The binder covers an acidic patch of strands and loops, dotted with aromatic side chains, on a glyoxalase/bleomycin resistance protein/dioxygenase from Pseudomonadota. All structures and binding outcomes here are computed predictions, and none has been measured.

Target sequence: MNIDYIEFVASDFSSVMAFYGSVFGWEFEEWGEEYLAFSNAGLEGGFRKSKDKPVRGGTLVILLAKDMEALEATEKSVLEAGGTVTEHHEFPGGKRFHFLDPVGNELAVWTKRPIEE

Starting minibinder, 93 residues: QEVTVPLPPGAKVFAQLTSDADLEVYVKDRGEQRPVFRVPLPRDAVDRARTQSQAAQFNRALRKTGRSAELTVQGRTLRAVIRDDGTLRVTVR

Predicted complex (target, then binder):
Amino acid sequence: MNIDYIEFVASDFSSVMAFYGSVFGWEFEEWGEEYLAFSNAGLEGGFRKSKDKPVRGGTLVILLAKDMEALEATEKSVLEAGGTVTEHHEFPGGKRFHFLDPVGNELAVWTKRPIEE
Amino acid sequence: QEVTVPLPPGAKVFAQLTSDADLEVYVKDRGEQRPVFRVPLPRDAVDRARTQSQAAQFNRALRKTGRSAELTVQGRTLRAVIRDDGTLRVTVR
């Protein structure tokens, strides 16, 4: 059994469409006024309309950047699109940063460190 | 209770929970959205988050099968069937 679908909350659909569309190329379909479906993210998912603050510190969705150059470019894109970069971590297997999207969901982006001989 | 309506070629069928706590089936065609069936739910008893997620799974099931889906909220079962004759049948029981 695999992870099949992921669901976030959002107080505003226009801002998450603009953010995830421009930074990550996600695609969207509105399913009524209170649900926004997304695709082209490696996994199907959605945003449920909610005034509740998104939960942080539990589950973390981590996106994969192709390499270090892509990771740096993605961080810049996150900032330019109105996200907030909160943490940076470096470890032997690679590197990652955390961000808040415009409605307060926390995600991360990481990449693998190239193995040198 | 039931309704049968024409389903234009290329139109898509969805369910949603409206802000008024109606469980609604609508047809979307060339950017235009038309409600075709509504089931009022008790506003004070409906779990909005769960019901919205159930409506999303209903919509996914219709996309995957191209034929039918159902959902059950508070003992009411809403079923949509896209028939070979180009009609949409919606029932609740």
């Amino acid at each position: 059994m695999n992870i099949d679908y992921i669901e976030f909350v959002a107080s505003d659909f226009s801002s998450v469409m603009a953010f995830y569309g421009s930074v990550f190329g996600w695609e969207f379909e509105e399913w009524g006024e209170e649900y926004l479906a997304f695709s082209n993210a490696g996994l199907e998912g959605g945003f449920r309309k909610s005034k509740d603050k998104p939960v942080r510190g539990g589950t973390l969705v981590i996106l994969l950047a192709k390499d270090m150059e892509a990771l740096e470019a993605t961080e810049k894109s996150v900032l330019e699109a109105g996200g907030t970069v909160t943490e940076h971590h470096e470890f032997p297997g690679g590197k990652r940063f955390h961000f808040l999207d415009p409605v307060g969901n926390e995600l991360a982006v990481w990449t693998k460190r190239p193995i040198e001989e | 209770q039931e309704v049968t309506v024409p389903l234009p070629p290329g139109a898509k069928v969805f369910a949603q929970l409206t802000s008024d706590a109606d469980l609604e089936v609508y047809v979307k065609d060339r950017g235009e959205q038309r409600p075709v069936f509504r089931v009022p739910l008790p506003r004070d008893a409906v779990d909005r988050a769960r019901t919205q997620s159930q409506a999303a799974q209903f919509n996914r099931a219709l996309r995957k099968t191209g034929r039918s889906a159902e959902l059950t909220v508070q003992g009411r079962t809403l079923r949509a069937v896209i028939r070979d004759d180009g009609t949409l049948r919606v029932t609740v029981r």

The binder's first helix lies across target Trp31 and Tyr35 and makes polar contacts with target Asp4, Glu7, Glu34 and Glu44. Its second and third strands meet target Glu29, Trp31 and Gly32. Each design is made from the baseline, the best design so far.

If built, would the Asn59Val, Arg60Leu design outdo the starting baseline?

Result: Probably not; it is predicted to fall far short. In the baseline, both helix residues touch target Trp31, and Arg60 also meets target Tyr5 and forms salt bridges with Asp4 and Glu44. Leucine cannot pair with those acids, which may be why no reliable pose emerges.

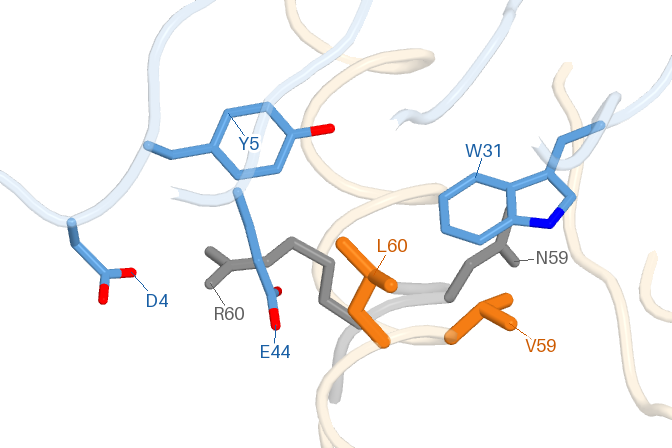
Arg60Leu and Asn59Val, with old side chains gray and new ones orange, near target Asp4, Tyr5, Trp31 and Glu44 in blue. In every panel, a dashed line is a polar contact in that particular model; the text counts only contacts that most of the models share.

Is binding preserved with Asn59Tyr?

Result: No, predicted binding is reduced. Tyrosine still touches target Trp31, but the binder shifts, perhaps to accommodate the ring. Despite gains elsewhere, it loses its salt bridge to target Glu29 and its hydrogen bond to target Gly32.

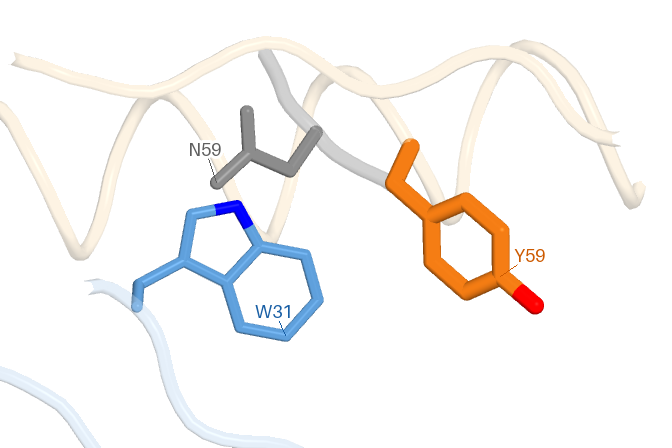
Asn59Tyr beside target Trp31.

Is it true, as a colleague thinks, that Ala56Leu with Arg60Asn binds more poorly than the baseline?

Result: Yes, predicted binding is far poorer, with no dependable pose. Leucine may crowd the spot where the helix's Ala56 rests against target Trp31 and Tyr35, while asparagine lacks the charge behind Arg60's salt bridges.

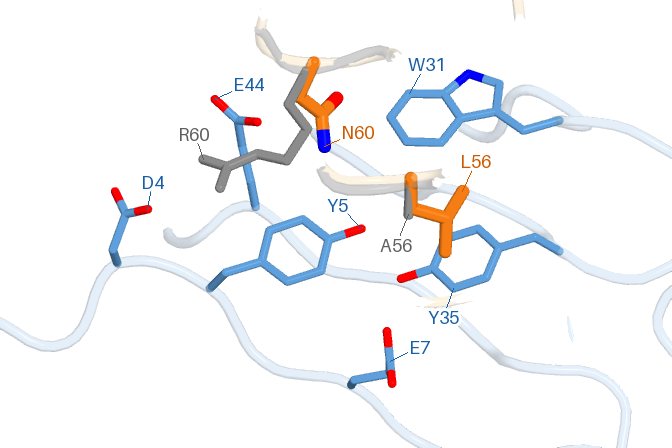
Arg60Asn and Ala56Leu laid onto the baseline pose, with target Asp4, Trp31, Tyr35 and Glu44.

Does Tyr26Asn with Gln57Leu make a better binder than the baseline?

Result: No, they are predicted to be on par, so the baseline stays. Strand position 26 loses its hydrogen bond to the backbone of target Gly32, and helix position 57 stops grazing target Tyr5. The salt bridge from binder Lys12 to target Glu29 also goes, suggesting these contacts are dispensable.

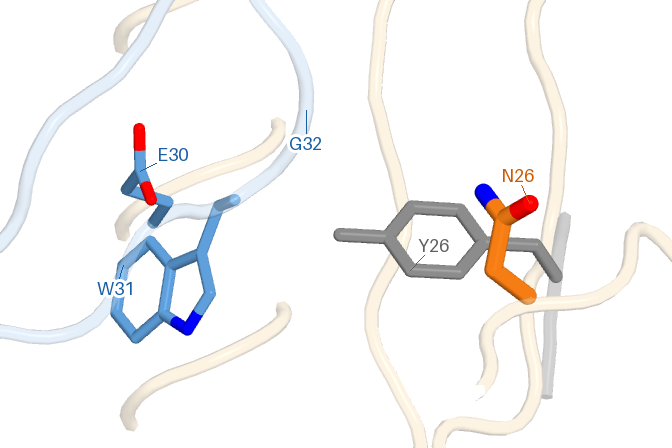
Tyr26Asn near target Glu30, Trp31 and Gly32.

Would a Lys28Arg design beat the baseline?

Result: Probably not; it is expected to do far worse. Lys28, on the binder's third strand, only brushes target Glu30, yet arginine leaves the binder without a convincing placement. The contacts do not explain this.

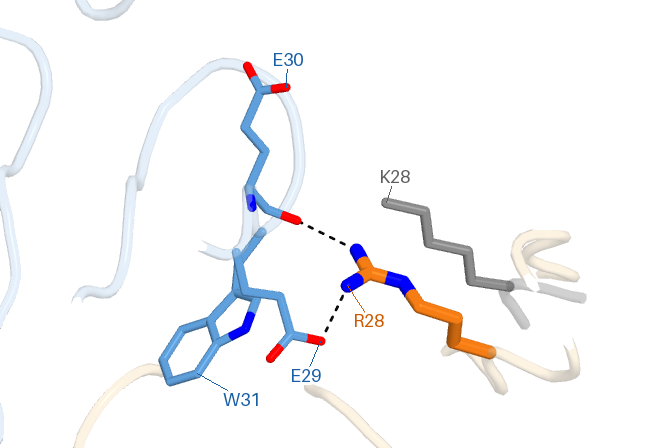
Lys28Arg near target Glu29, Trp31 and Glu30.

Does binding hold up under Ala49Tyr with Arg60Leu?

Result: No, modelled binding drops sharply and the pose becomes uncertain. Tyrosine may be too large where the helix's Ala49 meets target Arg48, and leucine cannot keep the salt bridges to target Asp4 and Glu44. Either edit could be responsible.

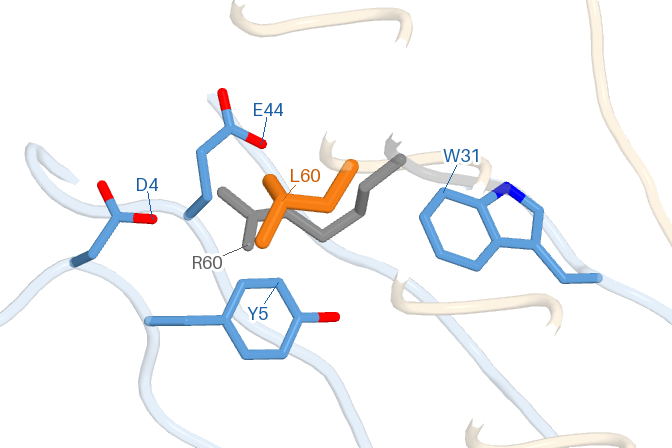
Arg60Leu with target Asp4, Tyr5, Trp31 and Glu44.

Is a colleague correct that Lys12Arg weakens binding?

Result: Yes, the predicted loss is large. Lys12, on the binder's second strand, pairs with target Glu29, whereas the arginine version finds no trustworthy pose. The charge is unchanged and that bridge seemed dispensable earlier, so the cause is unclear.

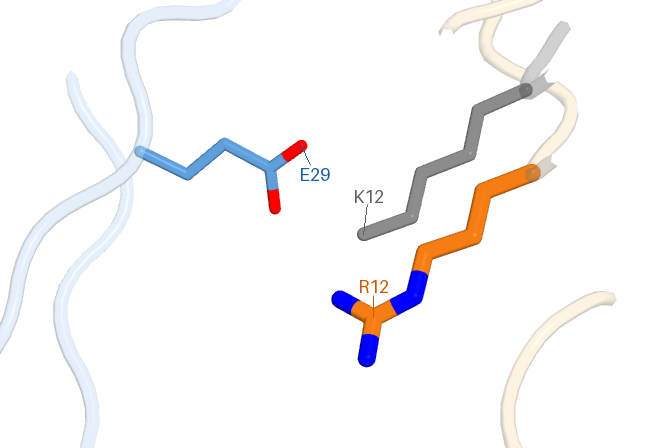
Lys12Arg beside target Glu29.

Is the Ala49Val, Ala56Glu design better than the baseline?

Result: No, it is computed to be much poorer, with no settled pose. Both edits enlarge alanines that lie against the target, position 49 on Arg48 and position 56 on Trp31 and Tyr35. Glutamate may also be repelled by nearby target Glu7.

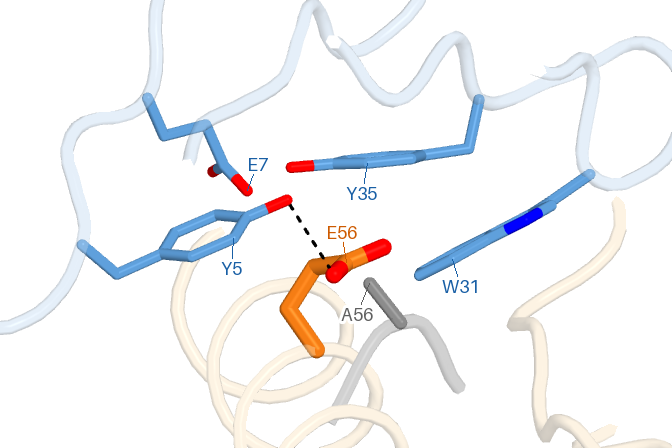
Ala56Glu among target Tyr5, Glu7, Trp31 and Tyr35.

If built, would Asn59Phe bind better than the baseline?

Result: Probably not; the prediction is far worse. Asparagine's contact with target Trp31 gives way to an uncertain pose. Together with the tyrosine result, this suggests that an aromatic ring fits poorly here.

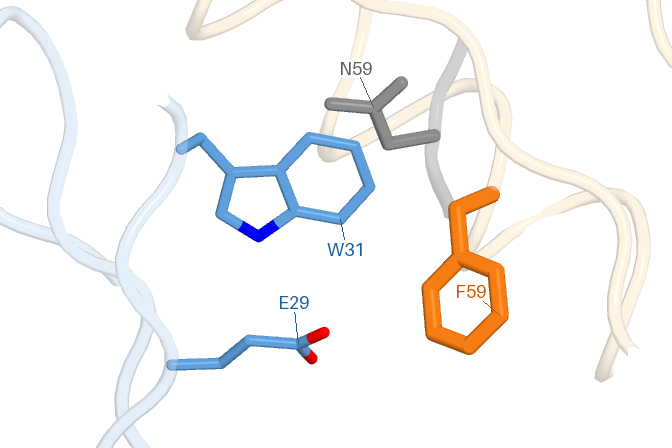
Asn59Phe near target Glu29 and Trp31.

Is binding maintained with Arg60Ala?

Result: No, predicted binding falls steeply, and no reliable complex forms. This edit isolates binder Arg60, whose long, positive side chain probably matters because it reaches target Asp4 and Glu44 while lying against Tyr5 and Trp31.

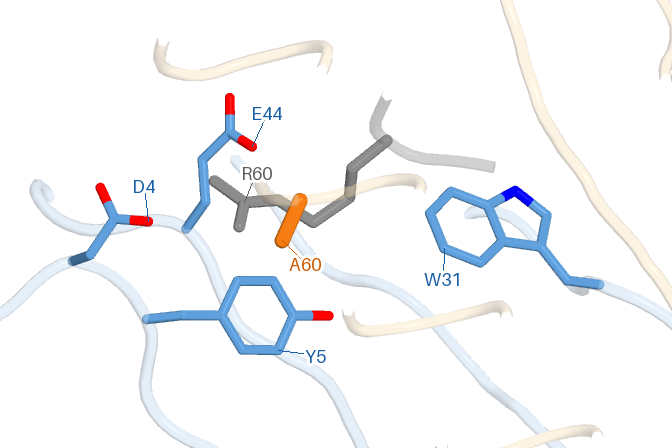
Arg60Ala with target Asp4, Tyr5, Trp31 and Glu44.

Is it true, as a colleague suspects, that Phe14Tyr with Tyr26His binds more poorly?

Result: No, it is predicted to bind more strongly and becomes the baseline. On the second strand, Tyr14 keeps phenylalanine's contact with target Trp31 but not Glu29, while His26 gives up the hydrogen bond to target Gly32. Binder Lys12, Gln16 and Arg60 lose touch with target Glu29, Gly32 and Trp31, respectively. These losses do not explain the gain, and neither edit can be credited alone.

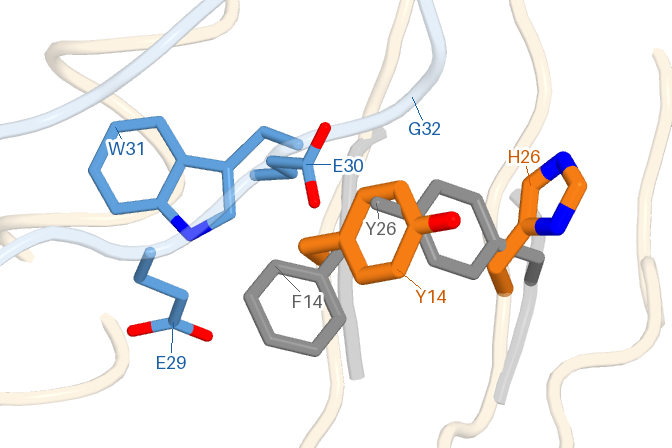
Phe14Tyr and Tyr26His near target Glu29, Glu30, Trp31 and Gly32.

Does Tyr14Phe with Arg48Asn improve on this baseline?

Result: No, it is modelled as a poorer binder. The restored Phe14 still meets target Trp31 and adds Gly32. On the helix, however, Asn48 loses arginine's salt bridge to target Glu34, and binder Gln52 loses its hydrogen bond to that acid. Releasing Glu34 is a plausible cause, though the reversion may contribute.

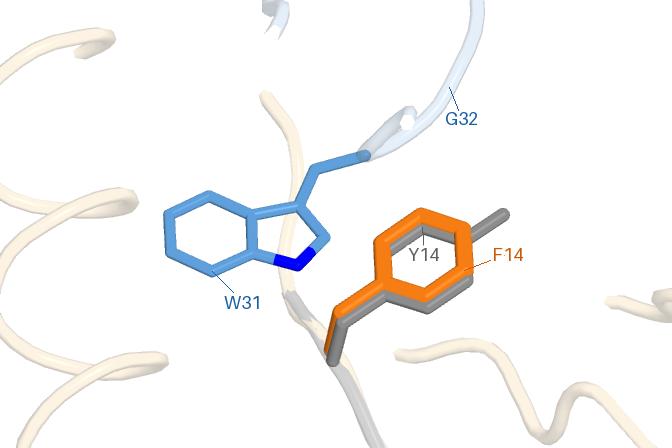
Tyr14Phe beside target Trp31 and Gly32.

Would a Gln52Leu design outperform the baseline?

Result: Most likely, yes; predicted binding improves, and the edit is carried forward. This helix position trades a hydrogen bond with target Glu34 for packing against target Glu34 and Arg48, and binder Gln16 regains contact with target Gly32. Leucine may suit the hydrocarbon stems of those charged side chains.

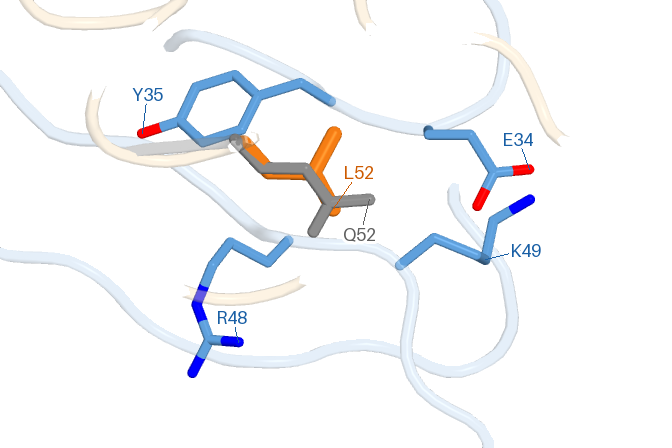
Gln52Leu among target Glu34, Tyr35, Arg48 and Lys49.

Is binding preserved with Gln16Ser and Asn59Leu?

Result: No, predicted binding is greatly reduced, with no credible pose. Serine may be too short to reach target Gly32 as glutamine does, and leucine may fit less well than asparagine beside target Trp31.

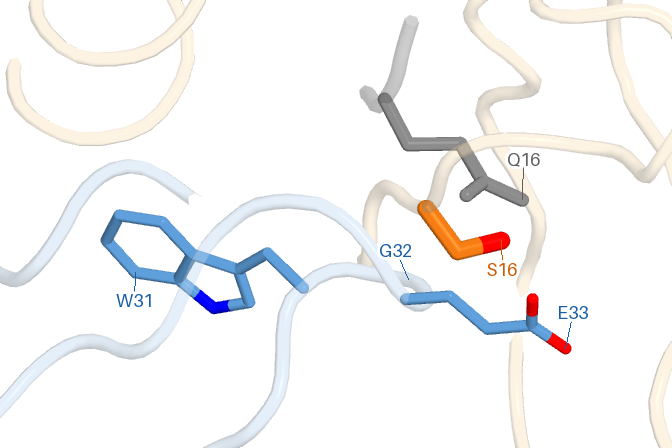
Gln16Ser laid onto the baseline pose, near target Trp31, Gly32 and Glu33.

Does Glu2Thr weaken binding, as a colleague believes?

Result: No, computed binding is comparable, and the edit is not kept. Neither side chain at this first-strand position makes lasting contact with the target.

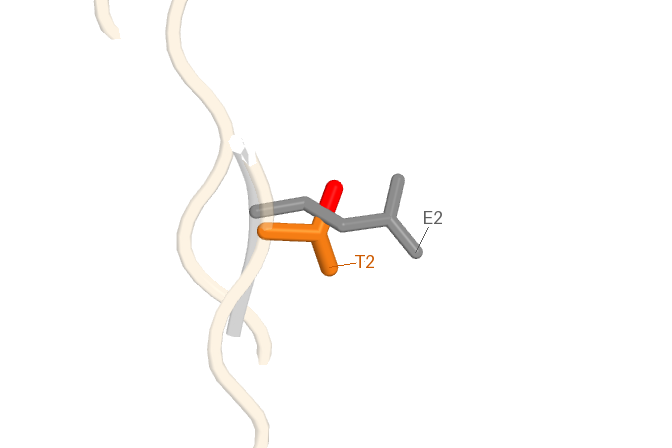
Glu2Thr, with no target residue close enough to draw.

Is the His26Trp, Asn59Thr design a better binder than the baseline?

Result: No, it is predicted to be far poorer and cannot be placed reliably. Binder His26 has no stable target contact to lose, whereas Asn59 rests on target Trp31. That points toward the threonine, although tryptophan's bulk could also interfere.

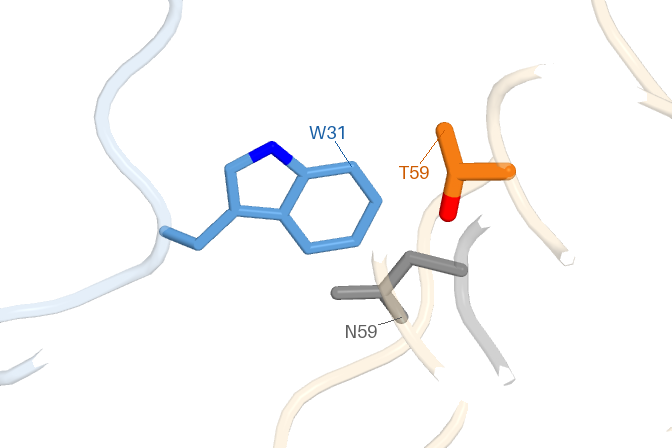
Asn59Thr beside target Trp31.

If built, would Glu2Thr with Asn59Thr beat the baseline?

Result: Probably not; it is expected to fall far short, with no clear pose. Since Glu2Thr alone makes little difference, the likely cause is replacing asparagine against target Trp31. Threonine branches close to the backbone, which may sit badly in this helix.

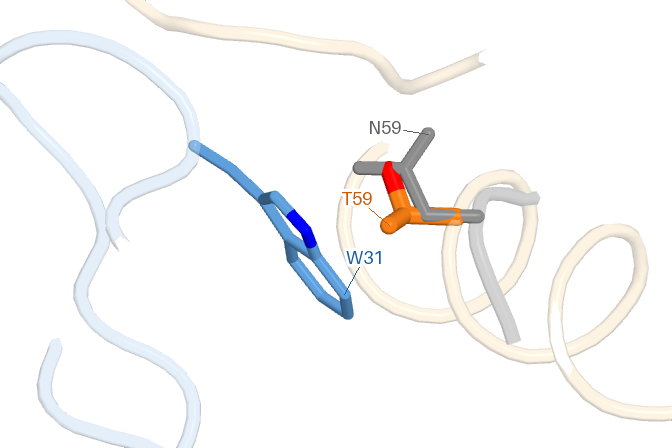
Asn59Thr laid onto the baseline pose, beside target Trp31.

Does binding hold up under Asn59Thr with Gln74Asp?

Result: No, modelled binding is much weaker. Binder loop position 74 makes no lasting target contact either way, but Thr59 only skims target Trp31, where asparagine sits snugly. The binder shifts, bringing its Ala15 and Leu17 onto that ring, while its Tyr14, Gln16 and Leu52 leave target Trp31, Gly32 and Glu34, respectively.

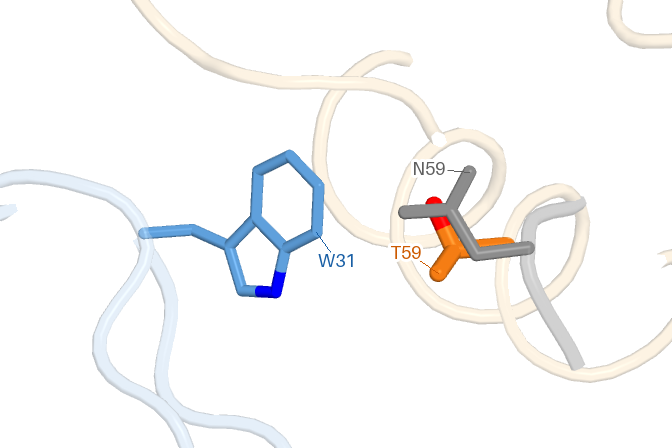
Asn59Thr and target Trp31, with the old binder laid onto the new pose.

The best design carries Phe14Tyr, Tyr26His and Gln52Leu, and is predicted to bind far better than the starting design.

Final sequence: QEVTVPLPPGAKVYAQLTSDADLEVHVKDRGEQRPVFRVPLPRDAVDRARTLSQAAQFNRALRKTGRSAELTVQGRTLRAVIRDDGTLRVTVR

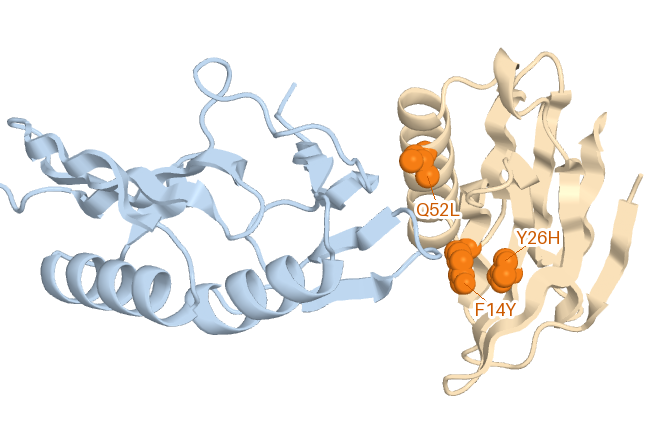
The final complex, with the target pale blue, the binder pale orange and the side chains changed from the start as orange spheres.

The predictions favor a binder that surrounds target Trp31 and meets the neighboring acids with positive charges. Binder Tyr14, Ala56 and Asn59 enclose that tryptophan, with Gln16 against target Gly32. Binder Arg60 pairs with target Asp4 and Glu44, and binder Arg48 with target Glu34. In the final complex, the unedited binder residues Arg63 and Lys64 pair with target Glu29 and Asp4, respectively, and binder Ser53 hydrogen-bonds to target Glu7.

On the binder, the predictions also prefer leucine over glutamine at 52, and Tyr14 together with His26. Small side chains look safest at 49 and 56, although larger ones appear only in paired edits. They argue against replacing Arg60, and against aromatic, aliphatic or threonine side chains in place of Asn59. Positive charge alone is not enough, since arginine fares far worse than lysine at both 12 and 28.